Side-chain replacements in a minibinder against the Thiorhodovibrio nucleoid-associated protein Thi970DRAFT_02322

The binder covers a mostly helical surface of its target, the nucleoid-associated protein Thi970DRAFT_02322 from Thiorhodovibrio. This surface combines the N-terminal region, a short loop and a helical stretch near the C-terminus, and it presents methionines and aliphatic residues bordered by charges. All structures and effects described here are computed by prediction, and none is measured.

Target sequence: MIEDLDKILTIAGRMQTEMPALKEKLAATDFTAEAGGGAVSATVNGKLGIVDLKIAEQIRNDPTTDYDLLETLIKAAISAAQAQAADAAAKAMKELTGGMDIAEG

Starting binder sequence: MTREEIEELYLEFRERVGEKGKNLDPQERLFFGPFIAQAEESKDTNPEKFEILVRAFLAAFDS

Here is the predicted structure of the unmutated complex.
């Protein structure tokens, strides 16, 4: 109760004072992921904007390309890059909250 | 916390998240999404953790 209040105020204070710098750092960070063994590469930023999308030259030049598969790989690459950005944000938030185990006595 | 107290705190949390969410940009959603999910998961599994997380959120962003 009173011990919980100290933890609450510590975490709240870190969120208020450290959050602006973390937002700026994340916004300046790009996250790149691939799908299909490199057939598709996607890059997103910390604001989840898609910064780049590359399809391997061999795929682009192949008239037999399976476009249903390519669409799936594009979605997978973008989703994976977005997951990296989300993971970076989650790790930053966990650091601000002083770690995971608040029930630790 | 009693179950009633947990539910009341959860309703307050949901209301404040909804209000703040209307003004969150995509980057802010990246920071708060994992936090909200952790708080919601802990509501039934670890009420002590739930209370700490929710009250810290309310204290940090309610004013």

The binder has three helices and meets the target through the second and third. Each design is made from, and compared with, the best one so far, called the working design. Target residues are always identified as such, and all others belong to the binder.

Design 1. F35Y adds a hydroxyl to a helix 2 ring that rests on target M93 and T97. The replacement is predicted to be favorable for binding and enters the working design. Y35 keeps both partners and also reaches target M15, while F61 loosens its contact with that methionine. The longer side chain probably helps by bridging the target's N-terminal and C-terminal helices.

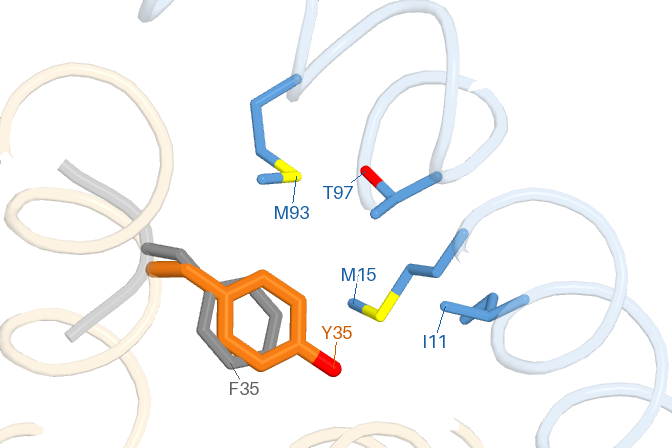
F35Y beside target M15, M93 and T97, with the old side chain gray, the new one orange and target residues blue. These views use one predicted model apiece and draw its polar contacts as dashes; some don't hold up in repeat predictions, and the text doesn't count them.

Design 2. L30T+F31P alters neighbors in helix 2, where L30 contacts target L48, A85 and A86, and F31 lies among target M19, L22, K23, L26 and A89. Applied to this binder, the pair is predicted to yield a much looser complex, and it is discarded. No reliable binding geometry emerges. Both replacements shrink hydrophobic side chains and proline can disrupt a helix, so either could be responsible.

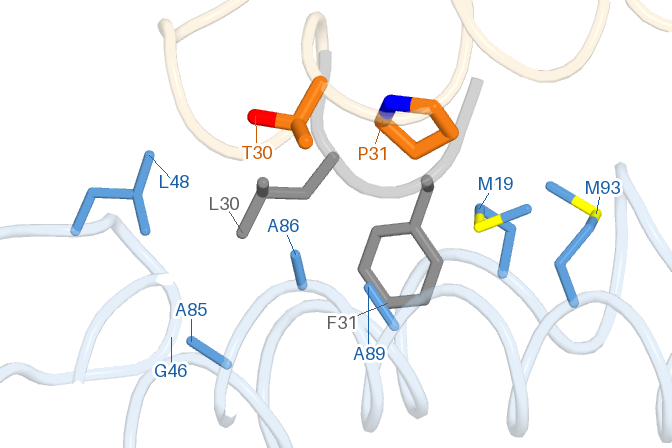
L30T+F31P overlaid on the working design's pose, near target M19, L48, A85, A86, A89 and M93.

Design 3. A56V+F57L+A60L changes helix 3. A56 sits against target I8 and I11, F57 grazes target M15, and A60 contacts target A12 and M15 while its backbone hydrogen-bonds to target Q16. Predicted binding goes down, and the working design is unchanged. The placement of the variant is uncertain. The two alanines may allow a close approach of helices that bulkier residues obstruct, although F57L could also contribute.

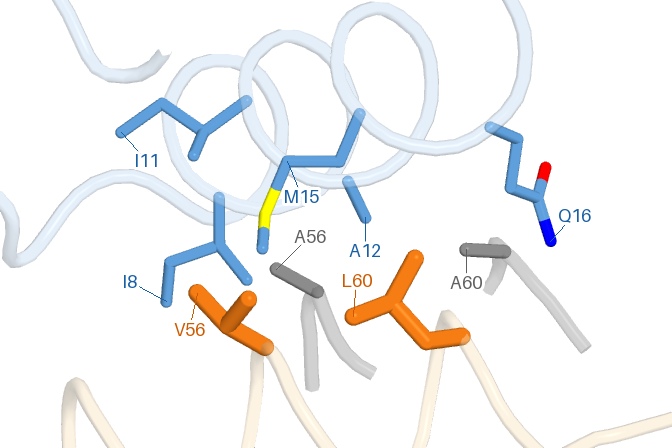
A56V and A60L with target I8, I11, A12, M15 and Q16.

Design 4. P26Y+K49W+F61Y puts new aromatic side chains at three scattered sites. P26 lightly touches target K47 and L48, K49 in helix 3 lies against target I102, and F61 in the C-terminal loop brushes target M15. With these replacements the binder is expected to bind less strongly, so none is kept. The complex is too uncertain to assign contacts. Large rings may fit poorly at 26 or 49, but the effects cannot be separated.

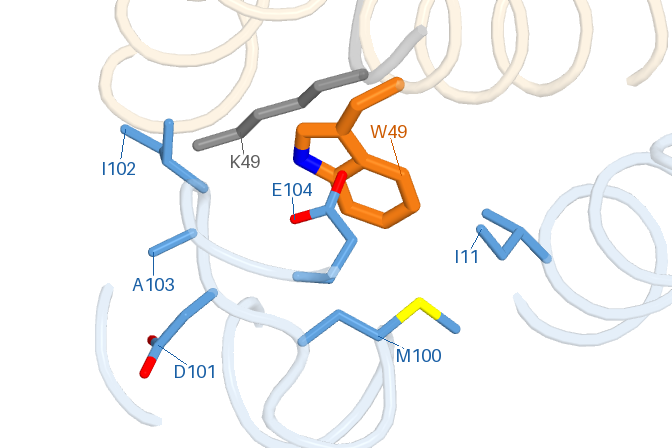
K49W near target I11 and target M100 through E104.

Design 5. F32Y+A56S+D62F acts on F32, which contacts target M19 and M93 from helix 2, on A56, next to target I8 and I11, and on D62, a loop residue with no stable partner. The variant is modelled as about as good a binder as the working design and is not adopted. Y32 retains both methionines, F62 finds no partner, and F61 regains target M15. S56 stays against target I11 and hydrogen-bonds to the backbone of target I8, suggesting that a small polar group fits here.

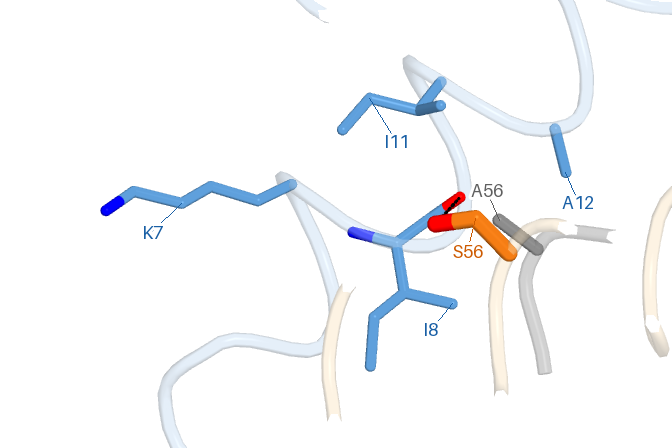
A56S with target K7, I8, I11 and A12.

Design 6. Q27S+A60Q shortens one side chain and lengthens another. Q27 in helix 2 contacts target K23 and K47 and hydrogen-bonds to the backbone of the former, while A60 faces target A12, M15 and Q16. Predicted affinity sinks below that of the working design, and the pair is dropped. No dependable arrangement is found. Serine may be too short to replace the contacts at 27, or glutamine too large for 60.

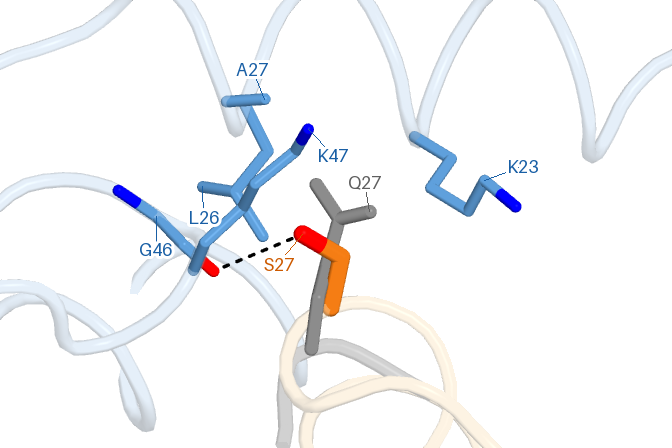
Q27S with target K23, L26, G46 and K47.

Design 7. Y35F+Q38F removes the hydroxyl from the ring that spans target M15, M93 and T97, and replaces a helix 2 glutamine that has no consistent target contact. The combination is predicted to be unfavorable for binding and is set aside. Its contacts cannot be read with confidence. The result agrees with the preference for tyrosine in design 1, though Q38F may carry its own cost.

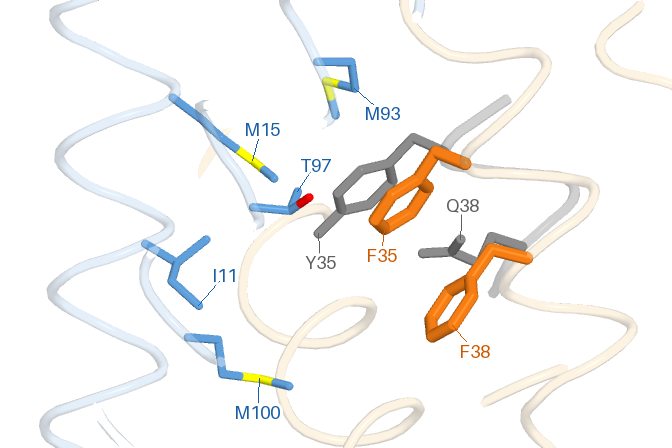
Y35F+Q38F near target I11, M15, M93, T97 and M100.

Design 8. Q27T+E28D shortens two adjacent helix 2 residues. Q27 contacts target K23 and K47, with a hydrogen bond to the K23 backbone, and E28 forms a salt bridge with the same lysine. The pair is predicted to yield a tighter binder and joins the working design. T27 lies against target K23 and L26 and hydrogen-bonds to the backbone of target G46, while D28 preserves the salt bridge. L30 also gains target L26, and F61 contacts target M15. The shorter side chains plausibly let this end of the helix settle closer.

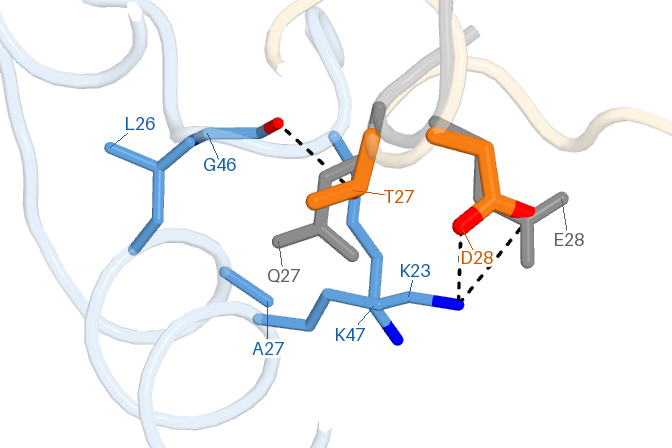
Q27T+E28D with target K23, L26, G46 and K47.

Design 9. D28Q+R55N+A60E replaces the salt-bridge partner of target K23, a helix 3 arginine lying on target I8, and the alanine facing target A12 and M15. Computed binding goes down sharply, and the working design stands. The variant has no well-defined position on the target. A lost ion pair, reduced cover of the isoleucine and a carboxylate pressed against nonpolar residues are all possible causes.

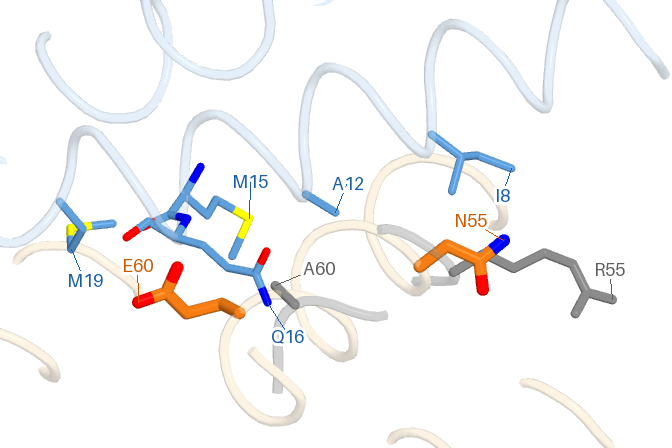
R55N and A60E overlaid on the working design's pose, near target I8, A12, M15 and Q16.

Design 10. Y35K substitutes a flexible, charged side chain for the ring between target M15, M93 and T97. So edited, the binder is expected to bind far less strongly, and tyrosine is retained. No credible complex is obtained. As a single replacement, this ties the loss to position 35, where lysine probably lacks the broad face that suits methionines and brings a charge that is costly to bury.

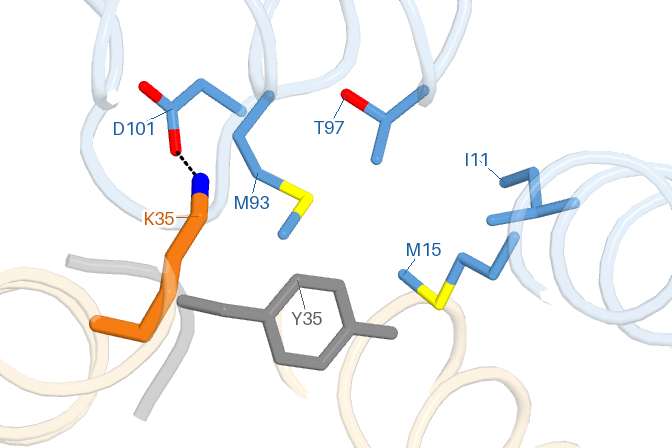
Y35K with target I11, M15, M93, T97 and D101.

Design 11. P34A+E48R+K49E removes a helix 2 proline that grazes target A90 and reverses two charges in helix 3. E48 lies against the like-charged target D4, and K49 just reaches target M100. The variant is predicted to be a better binder and becomes the working design. R48 forms a salt bridge with target D4, although it is also near the positive target K7. A34 and E49 rest on target A90 and M100, respectively, and Q38 gains a hydrogen bond to target T97. E51 no longer lies close to target D4, and F32 loses its firm methionine contacts. Relief of repulsion and a more regular helix 2 may both help.

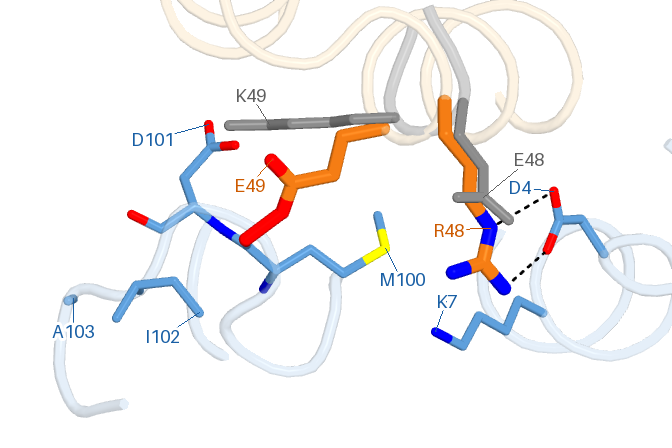
E48R+K49E with target D4, K7 and M100 through A103.

Design 12. Q38H+A56E replaces the hydrogen-bond partner of target T97 and the alanine now enclosed by target I8, I11 and A12. Predicted affinity falls far below that of the working design, and neither replacement is kept. The binding geometry is unresolved. Glutamate is probably too large and too charged for a site that accommodates alanine or serine, and histidine may also forfeit the hydrogen bond.

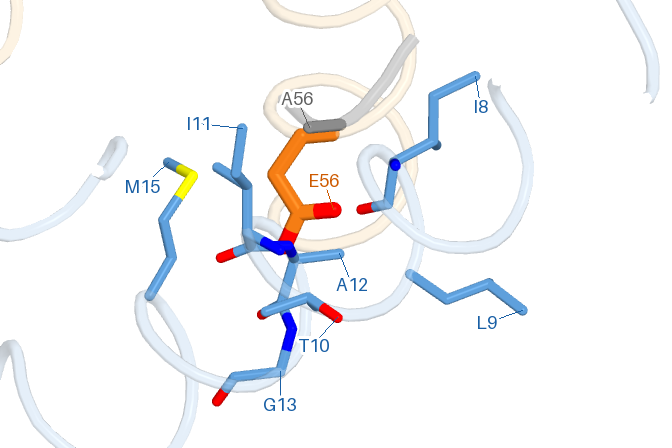
A56E overlaid on the working design's pose, near target I8, I11, A12 and M15.

Design 13. S42A+A59L changes a helix 2 serine with no regular target contact and a helix 3 alanine at the fringe of target A12 and Q16. The pair is predicted to be favorable for binding and is carried forward. L59 packs against target L9 and A12, while A42 still has no partner. Elsewhere, A34 gains target M93 and R48 adds a salt bridge to target E3. Leucine likely extends the hydrophobic interface, and alanine may stabilize its own helix.

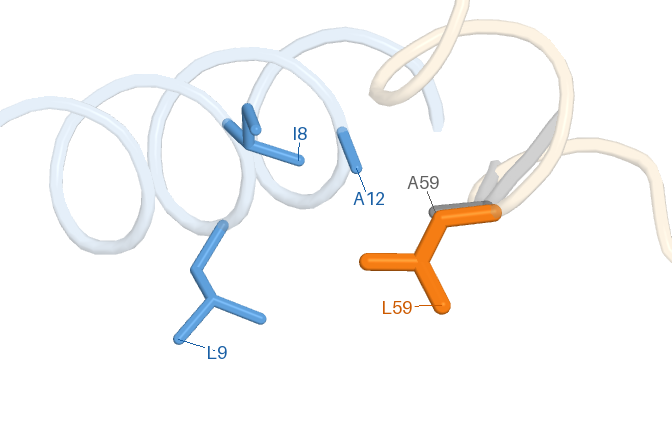
A59L with target I8, L9 and A12.

Design 14. I6V+E8R+L24M+D62R alters two helix 1 residues and two loop residues, none in lasting contact with the target. The set is predicted to yield a tighter binder, and all four enter the working design. The new side chains also lack stable partners, so contacts do not explain the gain. An indirect effect of fold or overall charge is possible.

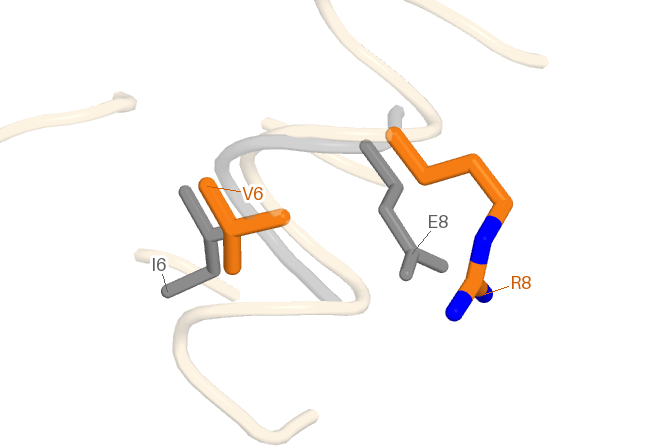
I6V and E8R, with no target residue close enough to be drawn.

Design 15. L30M+Y35W+L59E changes three packing residues. L30 contacts target L26, L48, A85 and A86, Y35 contacts target M15, M93 and T97, and L59 contacts target L9 and A12. Predicted binding goes down steeply, and the variant is rejected. M30 trades target L26 for G46, W35 adds target I11, and E59 keeps the partners of the leucine. Contacts thus persist, but their chemistry may be poorer, with a carboxylate on a nonpolar patch and an indole that could crowd its site. No one replacement can be blamed.

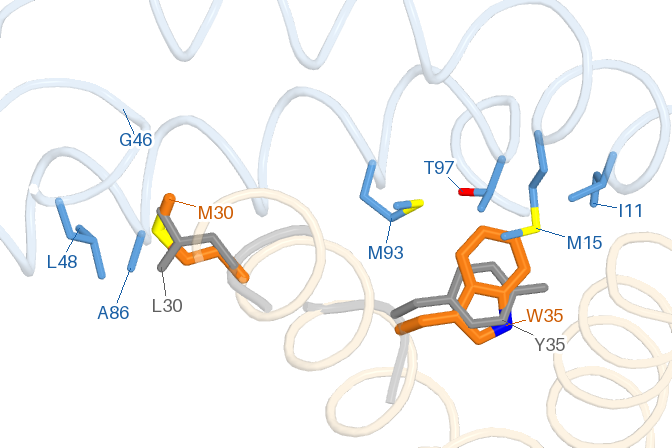
L30M and Y35W with target I11, M15, G46, L48, A86, M93 and T97.

Design 16. T2S removes a methyl group from the N-terminal loop, where the threonine has no steady partner on the target. The binder is expected to bind about as strongly as before, and T2 stays. Serine makes no stable contact either, consistent with a conservative change outside the interface.

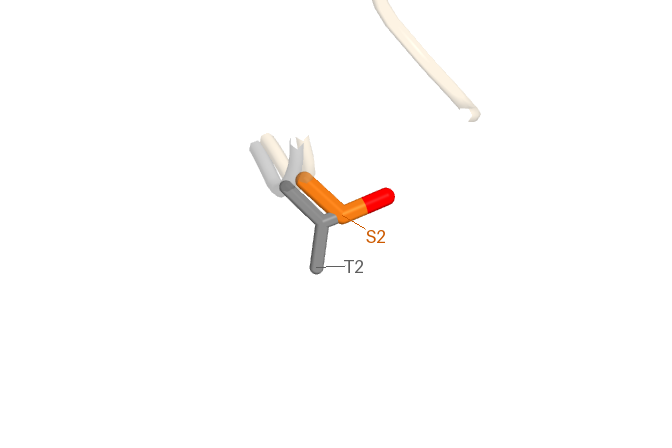
T2S, with no target residue near enough to appear.

Design 17. G18D+F32L+F61Y replaces a helix 1 glycine that does not engage the target, a phenylalanine now only skimming target M19, and the loop ring on target M15. Predicted affinity rises above that of the working design, and all three are adopted. Y61 remains on target M15, while D18 and L32 have no consistent partners. R48 loses its bridge to target E3, and A60 its packing against target Q16. These contacts do not account for the gain. F61Y also occurs in design 4, so that loss may stem from the replacements accompanying it.

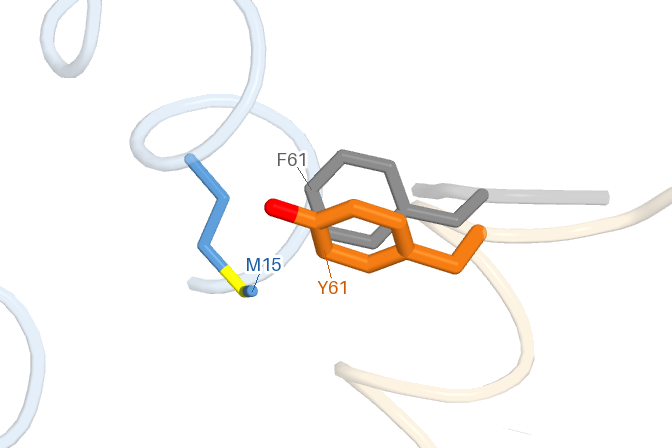
F61Y with target M15.

Design 17 is the best overall. It is predicted to bind far better than the starting binder, and its interface is modelled with confidence.

Final binder sequence: MTREEVERLYLEFRERVDEKGKNMDPTDRLFLGAYIAQAEEAKDTNPREFEILVRAFLLAYRS

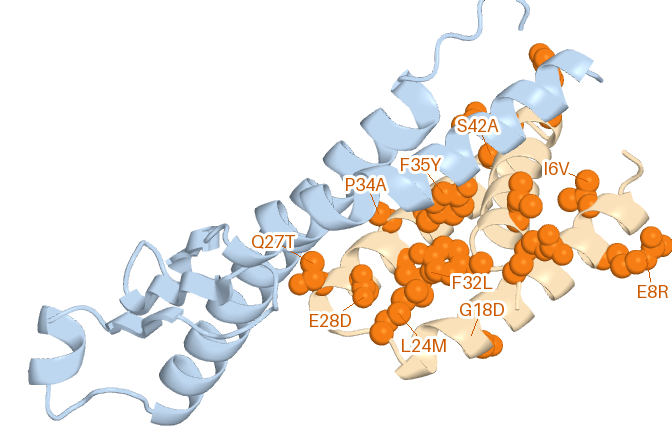
The final complex, with the target pale blue, the binder pale orange and side chains that differ from the start shown as orange spheres.

For this target, the predictions favor a hydrophobic center supplied by helix 2. L30 covers target L26, L48, A85 and A86, and F31 lies among target M19, L22, L26, A89 and M93. Tyrosine at 35, bridging target M15, M93 and T97, has the most direct support, outperforming both phenylalanine and lysine in single replacements.

The remaining preferences rest on combined replacements and are less certain. Along helix 3, the predictions favor small residues at 56 and 60, flanked by I52 and R55 on target I8 and a leucine at 59 on target A12. An aromatic residue at 61 adds cover for target M15. At the rim, they favor threonine at 27 for the backbone of target G46, an acid at 28 for target K23, alanine at 34 against target A90, glutamine at 38 for target T97, and arginine at 48 for target D4.

The features to avoid are those that accompany predicted losses: a charge at 35, a carboxylate at 56, 59 or 60, added bulk at 56 or 60, and small or helix-breaking residues in place of L30 and F31.